Engineer: The target is a cold shock domain-containing protein from Actinomycetes, and the starting binder is a nanobody.

Target sequence: MPARGGEGVVARYDADRGFGFITPDAGGDDLFLHVSVIVGSESLEKGDRVRYKVRQSDRGPQADRVERL

Starting binder sequence: EVQLVESGGGLVQPGGSLRLSCAASGRTFDIIISGWFRQAPGKGRELVASINNDFGATYYPDSVEGRFTISRDNAKRMVYLQMNSLRAEDTAVYYCAADEVSYSGDWTEYWGQGTQVTVSS

This is the structural model for those sequences.
């Protein structure tokens, strides 16, 4: 199944712990992101607009290849 | 409820290696992130390694990248930190941490009590 993606807004990002959440423009539940999937060296903060892919796990979807717009 | 217990700290020479272990017990199934933090005297606690338990992807800050490696053994409920090429500035108390995170944005963090690593000649 191909990965899905979209655009959204960072709802929360904890730089000290290395994770956060994206609110998708398309709706639905906020999407978990781990620091390892952020493209480039820039950190994220609440309110940033991002482009992302979706990667499925047994516990549900997670963001992948998160890029600040 | 999750309990974390670190071990493996000690005194080591500069350039040496040390492997820390973190044993987890309790309800560990929902732990999505495991990590290691350190705190030197008079400084804040900083992340030194993080692993996404679903995919195995890791993250290291520049200060330790290439020298530290986080790994896990899910069957034994263990998380490890391999520390190579140790320097005096790596001297700190090292903490194992775990994050239980729901996709609704709620989370609970768990911490061990810490293990001392001292790098001195």
């Amino acid at each position: 199944m191909p990965a899905r993606g979209g655009e959204g807004v960072v709802a929360r990002y904890d730089a000290d712990r290395g994770f956060g959440f994206i609110t998708p423009d398309a709706g639905g539940d906020d999407l978990f992101l781990h620091v390892s999937v952020i493209v480039g060296s820039e950190s994220l903060e609440k309110g940033d607009r991002v482009r992302y892919k979706v990667r499925q796990s047994d516990r549900g979807p997670q963001a992948d290849r998160v890029e600040r717009l | 409820e999750v309990q974390l217990v670190e071990s493996g700290g000690g005194l080591v020479q500069p350039g040496g290696s040390l492997r820390l272990s973190c044993a987890a017990s309790g309800r560990t199934f929902d732990i999505i992130i495991s990590g290691w933090f350190r705190q030197a005297p008079g400084k804040g606690r900083e992340l030194v390694a993080s692993i996404n338990n679903d995919f195995g992807a890791t993250y290291y800050p520049d200060s330790v990248e290439g020298r530290f490696t986080i790994s896990r053994d899910n069957a034994k409920r263990m998380v490890y930190l391999q520390m190579n090429s140790l320097r005096a500035e790596d001297t700190a108390v090292y903490y194992c941490a775990a994050d239980e995170v729901s996709y609704s944005g709620d989370w609970t963090e768990y911490w061990g009590q810490g293990t001392q690593v001292t790098v001195s000649s």

Nothing here has been made or tested in a laboratory: the structures are modelled, and every binding effect is a prediction.

Engineer: The first candidate carries S50R + N52L + D99L. How does it compare with the start?

Analyst: It is computed to be strongly unfavorable, so the start remains the current lead. Numbering simply runs along each chain. In CDR2, Ser50 hydrogen-bonds to the target's His34, and Asn52 touches His34 and hydrogen-bonds to the target's Gln62. In CDR3, Asp99 forms a salt bridge with the target's Arg17 and touches its Phe19. The model can't place the mutant reliably, so none of the replacements has contacts to read. Swapping two small polar side chains for a bulky charged one and a greasy one may be part of the problem, but the three mutations can't be separated.

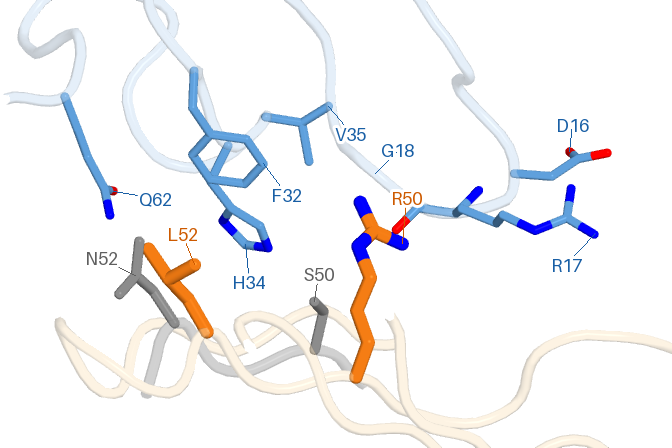
S50R and N52L near the target's Arg17, His34 and Gln62, with old side chains gray, new ones orange and target residues blue. Throughout, dashed lines are the polar contacts of just the one model drawn; some don't hold up in repeat predictions, and the text doesn't count them.

Engineer: Next is G105W + E109Q, both in CDR3. What changes?

Analyst: Predicted affinity is about the same, and the lead stays. Gly105 is only marginally near the target's Arg12 and Phe21, and Trp105 finds no lasting contact of its own. Glu109 has a salt bridge with the target's Arg17; Gln109 replaces it with a hydrogen bond and still touches that residue. Keeping a polar partner for Arg17 probably softens the loss of charge.

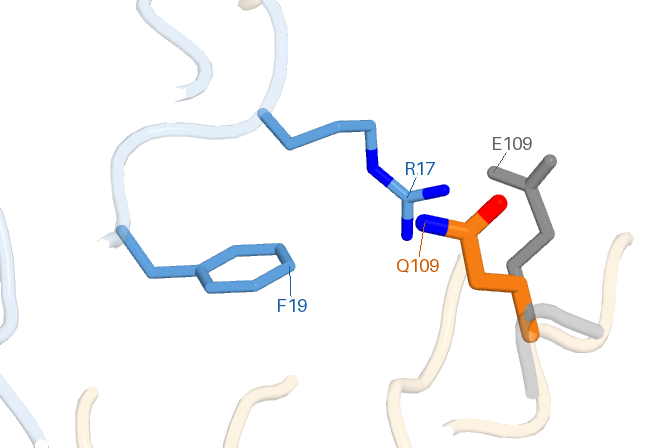
E109Q beside the target's Arg17 and Phe19.

Engineer: What about N52I + F55S in CDR2?

Analyst: This one is predicted to bind far more weakly and is set aside. In the lead, Asn52 reaches the target's His34 and Gln62, while Phe55 covers the target's Arg55, Gln56, Ser57 and Gln62. The mutant has no trustworthy placement, so its new contacts are unknown. A likely reason is that one mutation removes a polar group and the other a large aromatic surface.

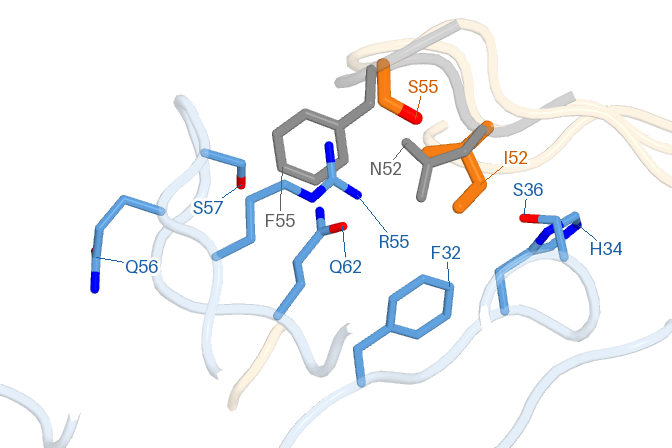
N52I and F55S near the target's His34, Arg55, Ser57 and Gln62.

Engineer: And I51L + N52Q + F55Q, which puts polar side chains at 52 and 55?

Analyst: Predicted affinity falls sharply, and the start is still the lead. Ile51 sits at the edge of contact with the target's His34; Asn52 and Phe55 do the work just described. Again the model finds no dependable pose. Glutamine is polar but not aromatic, so it probably can't replace Phe55, though the shares of the three mutations remain unknown.

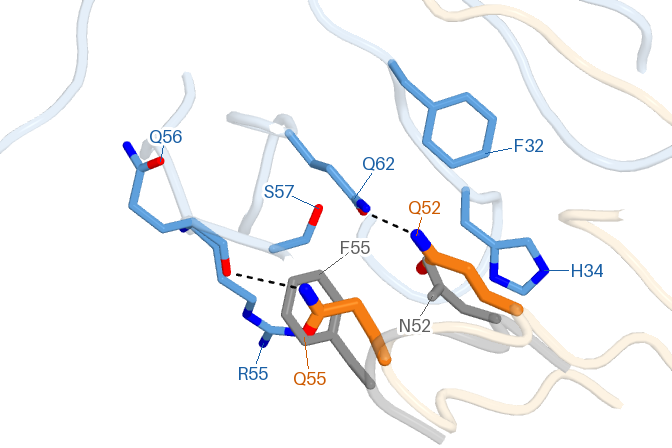
N52Q and F55Q near the target's His34, Arg55, Gln56 and Gln62.

Engineer: Now D99L alone. It gives up the salt bridge to the target's Arg17. Does that matter?

Analyst: It is a better predicted binder, and D99L is carried forward as the current lead. Leu99 loses the charge pair but touches both Phe19 and Phe32 of the target, where Asp99 touched only Phe19. A nonpolar side chain likely suits those two aromatic rings better. The gain comes despite Tyr103 losing contact with the target's Arg59, Trp111 losing Arg17, and Glu109 now lying close to the target's Asp14, which has the same charge.

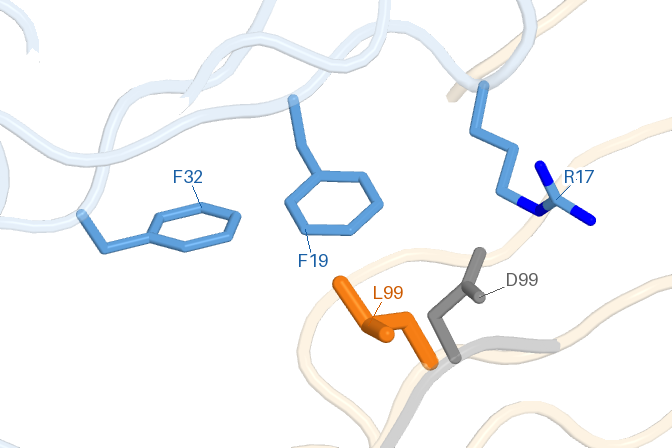
D99L beside the target's Arg17, Phe19 and Phe32.

Engineer: On that lead, D30W + I51V + D54Y changes CDR1 and CDR2 together. What is the result?

Analyst: It is a much poorer predicted binder, and the lead is unchanged. Asp54 holds the target's Arg59 by a salt bridge and hydrogen-bonds to Ser57 and Gln62; Tyr54 only touches Arg59. Trp30 gains contact with Arg59, and Val51 stays marginal near His34. Elsewhere, Ile31 loses its backbone hydrogen bond to Arg59. Removing two negative charges near a positive arginine is a plausible cause.

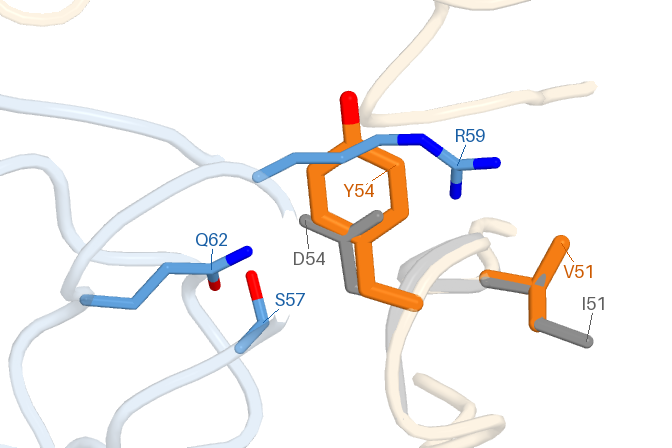
D54Y and I51V near the target's Ser57, Arg59 and Gln62.

Engineer: D30Y + I51A keeps Asp54. Does that fare differently?

Analyst: No, predicted affinity is again much lower, and the lead stays. Asp30 was barely in reach of the target's Arg59, whereas Tyr30 rests against it. In exchange, Ile32 and Asp54 lose their contacts with that arginine, and Trp107 loses the target's Phe21. Ala51 remains marginal near His34. Losing the negative charge at 30 may hurt, but I51A could contribute too.

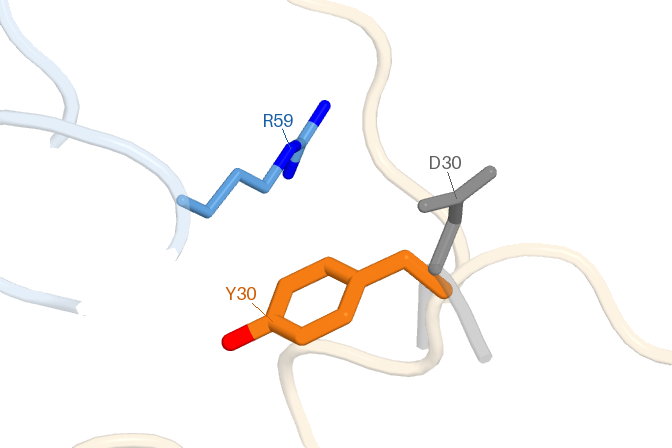
D30Y beside the target's Arg59.

Engineer: What does I31V do by itself in CDR1?

Analyst: Almost nothing: predicted affinity is essentially level, and the lead is kept. Residue 31 hydrogen-bonds to the target's Arg59 through its backbone, and Val31 keeps that bond. Asp30 adds a backbone hydrogen bond to the same arginine. Because the main contact at 31 doesn't come from the side chain, a slightly smaller one is probably tolerated.

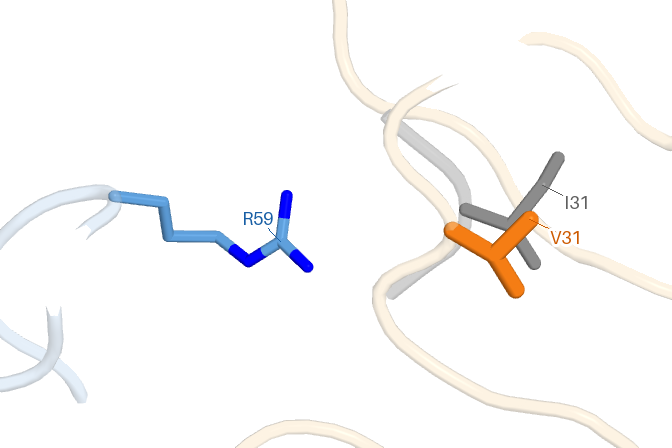
I31V beside the target's Arg59.

Engineer: Then I31Q + I32L + I33V, three neighbors in CDR1?

Analyst: The combination is computed to be highly unfavorable, and the lead holds. Yet the listed contacts survive: Gln31 keeps the backbone bond to the target's Arg59, Leu32 still touches Phe32 and Arg59, and Val33 still touches Phe32 and His34. Tyr103 even regains Arg59. The contacts don't explain the drop, and no single mutation can be blamed.

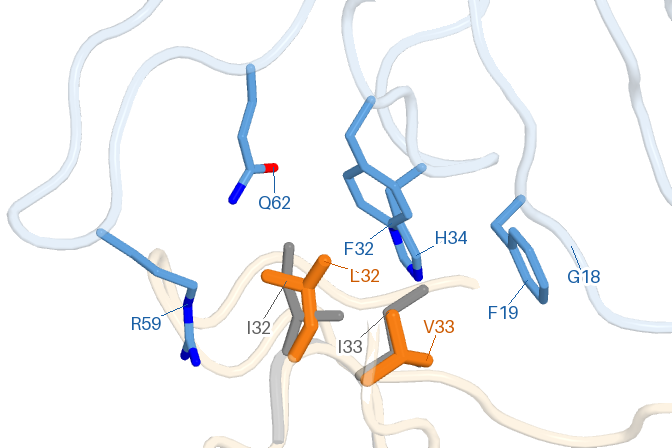
I32L and I33V near the target's Phe32, His34 and Arg59.

Engineer: How about I51V + F55L + L99Q?

Analyst: It is predicted to bind more weakly, so the lead is unchanged. Leu55 keeps the target's Arg55 but loses Gln56, Ser57 and Gln62. Gln99 keeps Phe19 and loses Phe32, while Val51 is as marginal as Ile51. The smaller side chain at 55 and the polar one at 99 both plausibly cost contact, in shares that can't be divided.

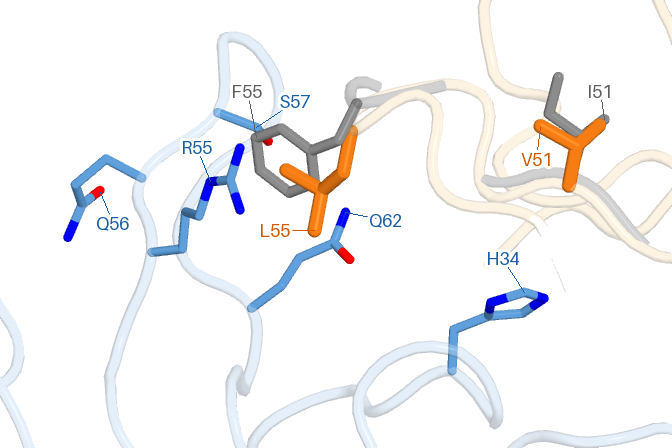
F55L and I51V near the target's His34, Arg55, Ser57 and Gln62.

Engineer: D30L on its own tests position 30 directly. What happens?

Analyst: Predicted affinity decreases, and the lead stays. Leu30 is no closer to the target's Arg59 than Asp30 was, and both Ile32 and Asp54 lose contact with that arginine. A negative charge near Arg59 is probably worth having even without a firm contact, which also fits the candidates with tyrosine and tryptophan here.

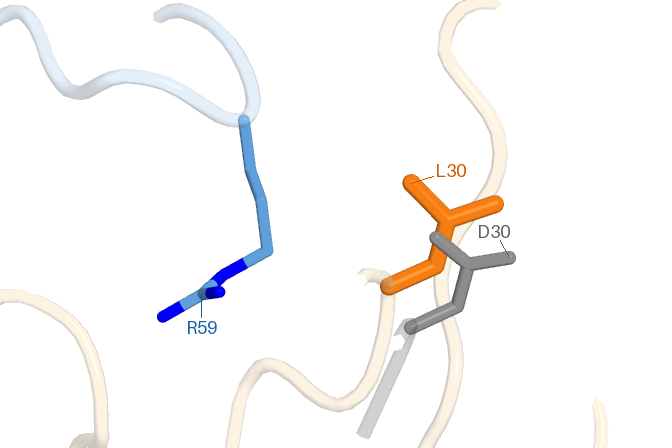
D30L beside the target's Arg59.

Engineer: Next, I33Q in CDR1 + W107Y in CDR3?

Analyst: The pair is computed to be favorable and becomes the current lead, on top of D99L. Gln33 still touches the target's Phe32 and His34, and its side chain adds a hydrogen bond to the backbone of Arg17. Tyr107 gives up Phe21 but keeps Arg12 and Phe19, with a new hydrogen bond to Arg12. Both replacements add polar bonds while keeping most of the surface contact, a likely reason for the gain, though neither was tried alone.

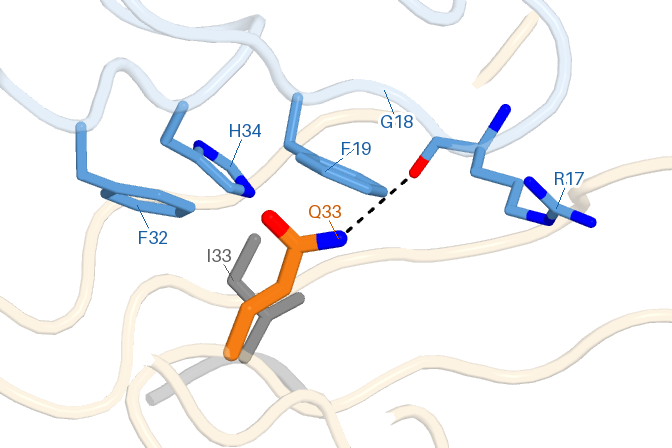
I33Q near the target's Arg17, Phe32 and His34.

Engineer: F29G + Y59W + E109F touches all three CDRs. Where does it land?

Analyst: This is a better predicted binder, and all three mutations join the lead. Gly29 loses a backbone hydrogen bond to the target's Arg59. Trp59 keeps Val35 and adds Ser36, and Phe109 trades the salt bridge with Arg17 for contact with both Arg17 and Phe19. Asp54 loses its bond to Ser57, and Val101 loses Phe32. The larger aromatic surface at 59 and 109 probably outweighs these losses, but the three can't be ranked.

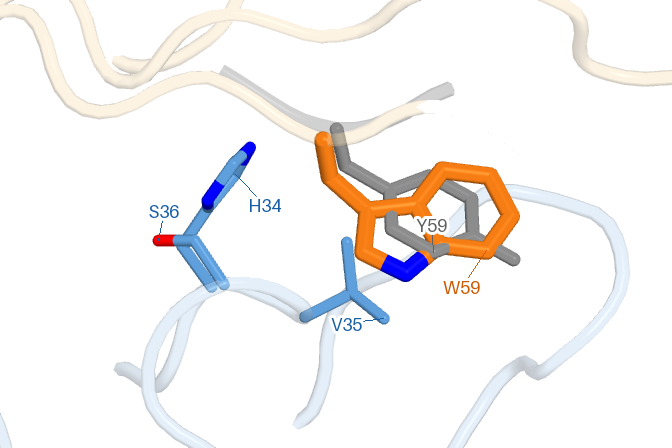
Y59W near the target's His34, Val35 and Ser36.

Engineer: What if CDR2 takes F55I + T58V?

Analyst: Predicted affinity drops steeply, and the lead remains. Ile55 keeps only the target's Arg55 out of the four residues Phe55 covers. Val58, like Thr58, is merely near Ser36. The loss of aromatic surface at 55 is the likelier cause, but T58V isn't excluded.

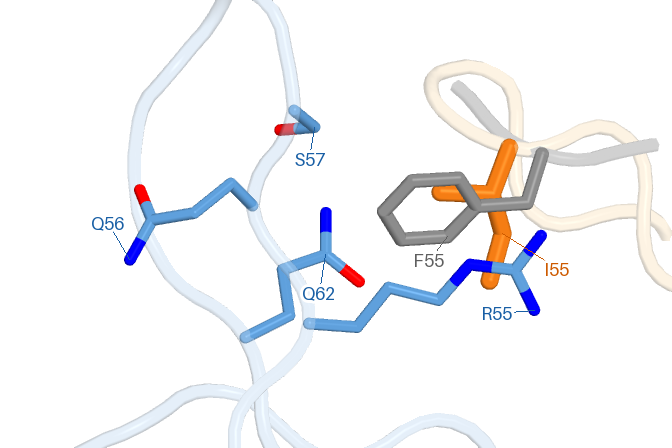
F55I near the target's Arg55, Gln56, Ser57 and Gln62.

Engineer: And I51P + T58N?

Analyst: It is predicted to bind much more weakly, leaving the lead as it was. Both original residues are marginal, Ile51 near the target's His34 and Thr58 near Ser36, and the mutant can't be placed with confidence. Proline restricts the backbone, which may disturb CDR2, though T58N could also matter.

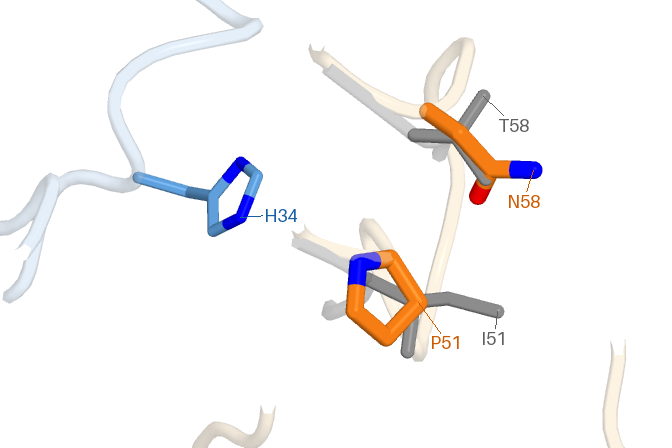
I51P and T58N near the target's His34.

Engineer: G29S + I32N + F109H adds polar side chains. How does it do?

Analyst: It is a far poorer predicted binder, and the lead stands. Ser29 changes little. Asn32 keeps the target's Phe32 but loses Arg59. His109 gains a hydrogen bond to Arg17 and loses Phe19. Leu99 also loses Phe32, Asp54 loses contact with Arg59, and Tyr107 loses its bond to Arg12. Less nonpolar surface near the target's phenylalanines is a reasonable explanation for the group as a whole.

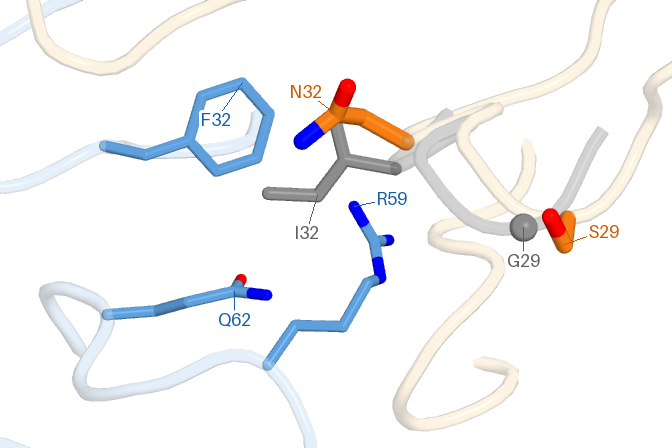
I32N and G29S near the target's Phe32, Arg59 and Gln62.

Engineer: A57Y puts a large side chain at the edge of CDR2. Does it help?

Analyst: Predicted affinity is practically unchanged, so the lead is kept. Ala57 is just within reach of the target's His34 and Ser36. Tyr57 touches Val37, Arg55 and Asp64 and hydrogen-bonds to the last two. What cancels these apparent gains isn't visible in the contacts.

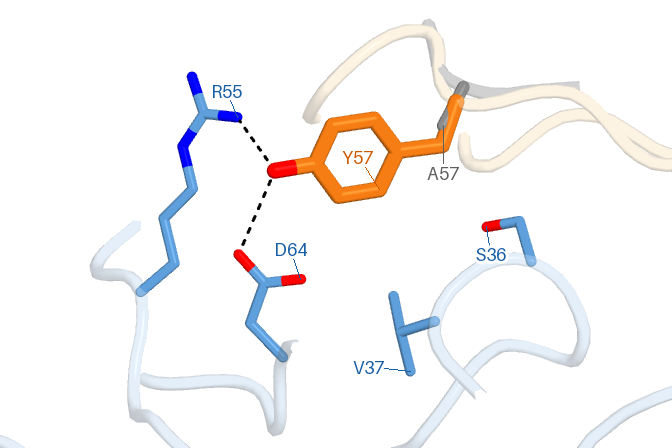
A57Y near the target's Ser36, Val37, Arg55 and Asp64.

Engineer: I31V + F55L + Y107W revisits three positions. What is the outcome?

Analyst: It is computed to be unfavorable, and the lead doesn't change. Val31 keeps its backbone bond to the target's Arg59. Leu55 again retains only Arg55. Trp107 recovers Phe21 but loses the hydrogen bond to Arg12. The smaller, nonaromatic side chain at 55 is a probable contributor, with Y107W possibly another.

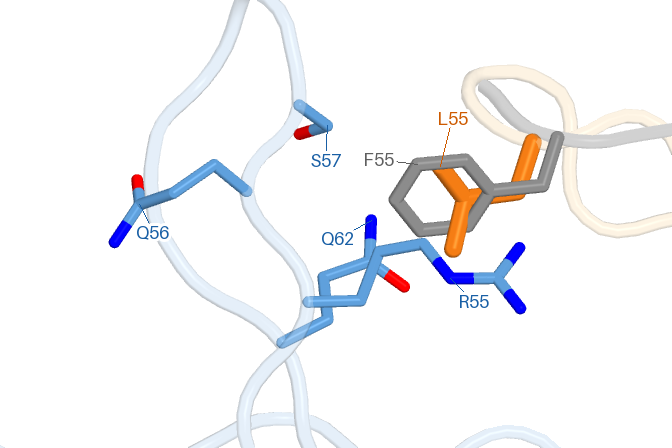
F55L near the target's Arg55, Gln56, Ser57 and Gln62.

Engineer: And T58G alone?

Analyst: Predicted affinity is lower, and the lead stays. Gly58, like Thr58, is only marginally near the target's Ser36, and Asp54 even regains its hydrogen bond to Ser57. The contacts don't account for the loss.

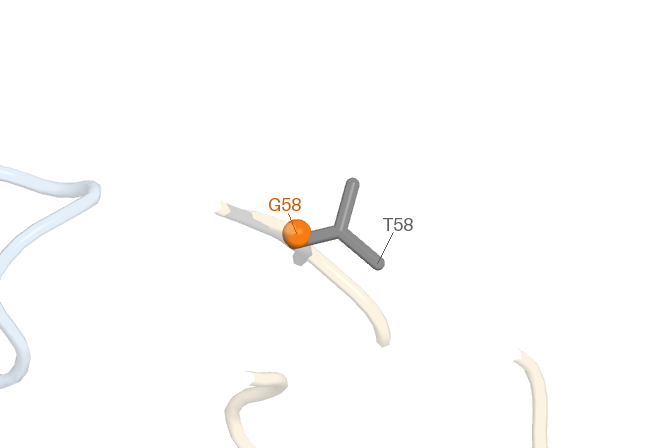
T58G, with no target residue close enough to be drawn.

Engineer: Which design is best overall, and what does this target want from a binder?

Analyst: The best is the lead carrying F29G + I33Q + Y59W + D99L + W107Y + E109F, predicted to bind far more tightly than the start.

Final binder sequence: EVQLVESGGGLVQPGGSLRLSCAASGRTGDIIQSGWFRQAPGKGRELVASINNDFGATWYPDSVEGRFTISRDNAKRMVYLQMNSLRAEDTAVYYCAALEVSYSGDYTFYWGQGTQVTVSS

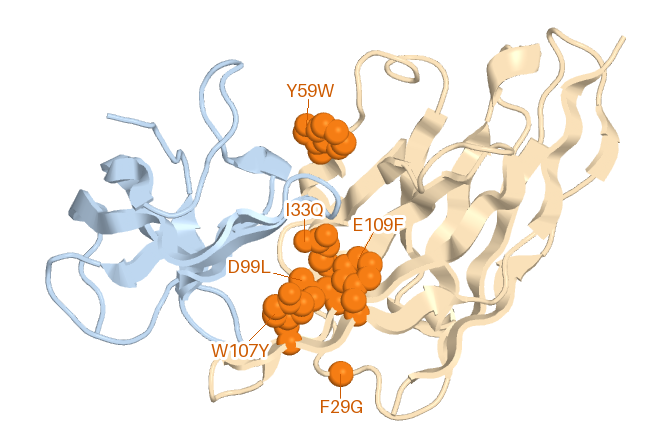
The whole final complex, with the target pale blue, the binder pale orange and the side chains changed from the start as orange spheres.

Analyst: The predictions favor a nonpolar side chain at 99, against the target's Phe19 and Phe32; this is the clearest gain, since D99L was tried alone. They favor keeping Asp30 near the target's Arg59, as leucine alone was worse and the aromatic replacements failed in combinations. Thr58 is also best kept, for reasons the contacts don't show.

Other lessons are less certain because mutations came together. Phe55 looks important for its broad aromatic contact: serine, glutamine, leucine and isoleucine all appeared only in weaker candidates. Asn52, which bonds to the target's Gln62, and Asp54, which pairs with Arg59, also look worth keeping. Gln33, Trp59, Tyr107 and Phe109 arrived in favorable groups, so their separate values are unknown.

Positions 31 and 57 seem more forgiving, as I31V and A57Y alone made little difference. What to avoid, on these predictions, is losing negative charge near Arg59, shrinking the aromatic at 55, or assuming that an added contact means tighter binding.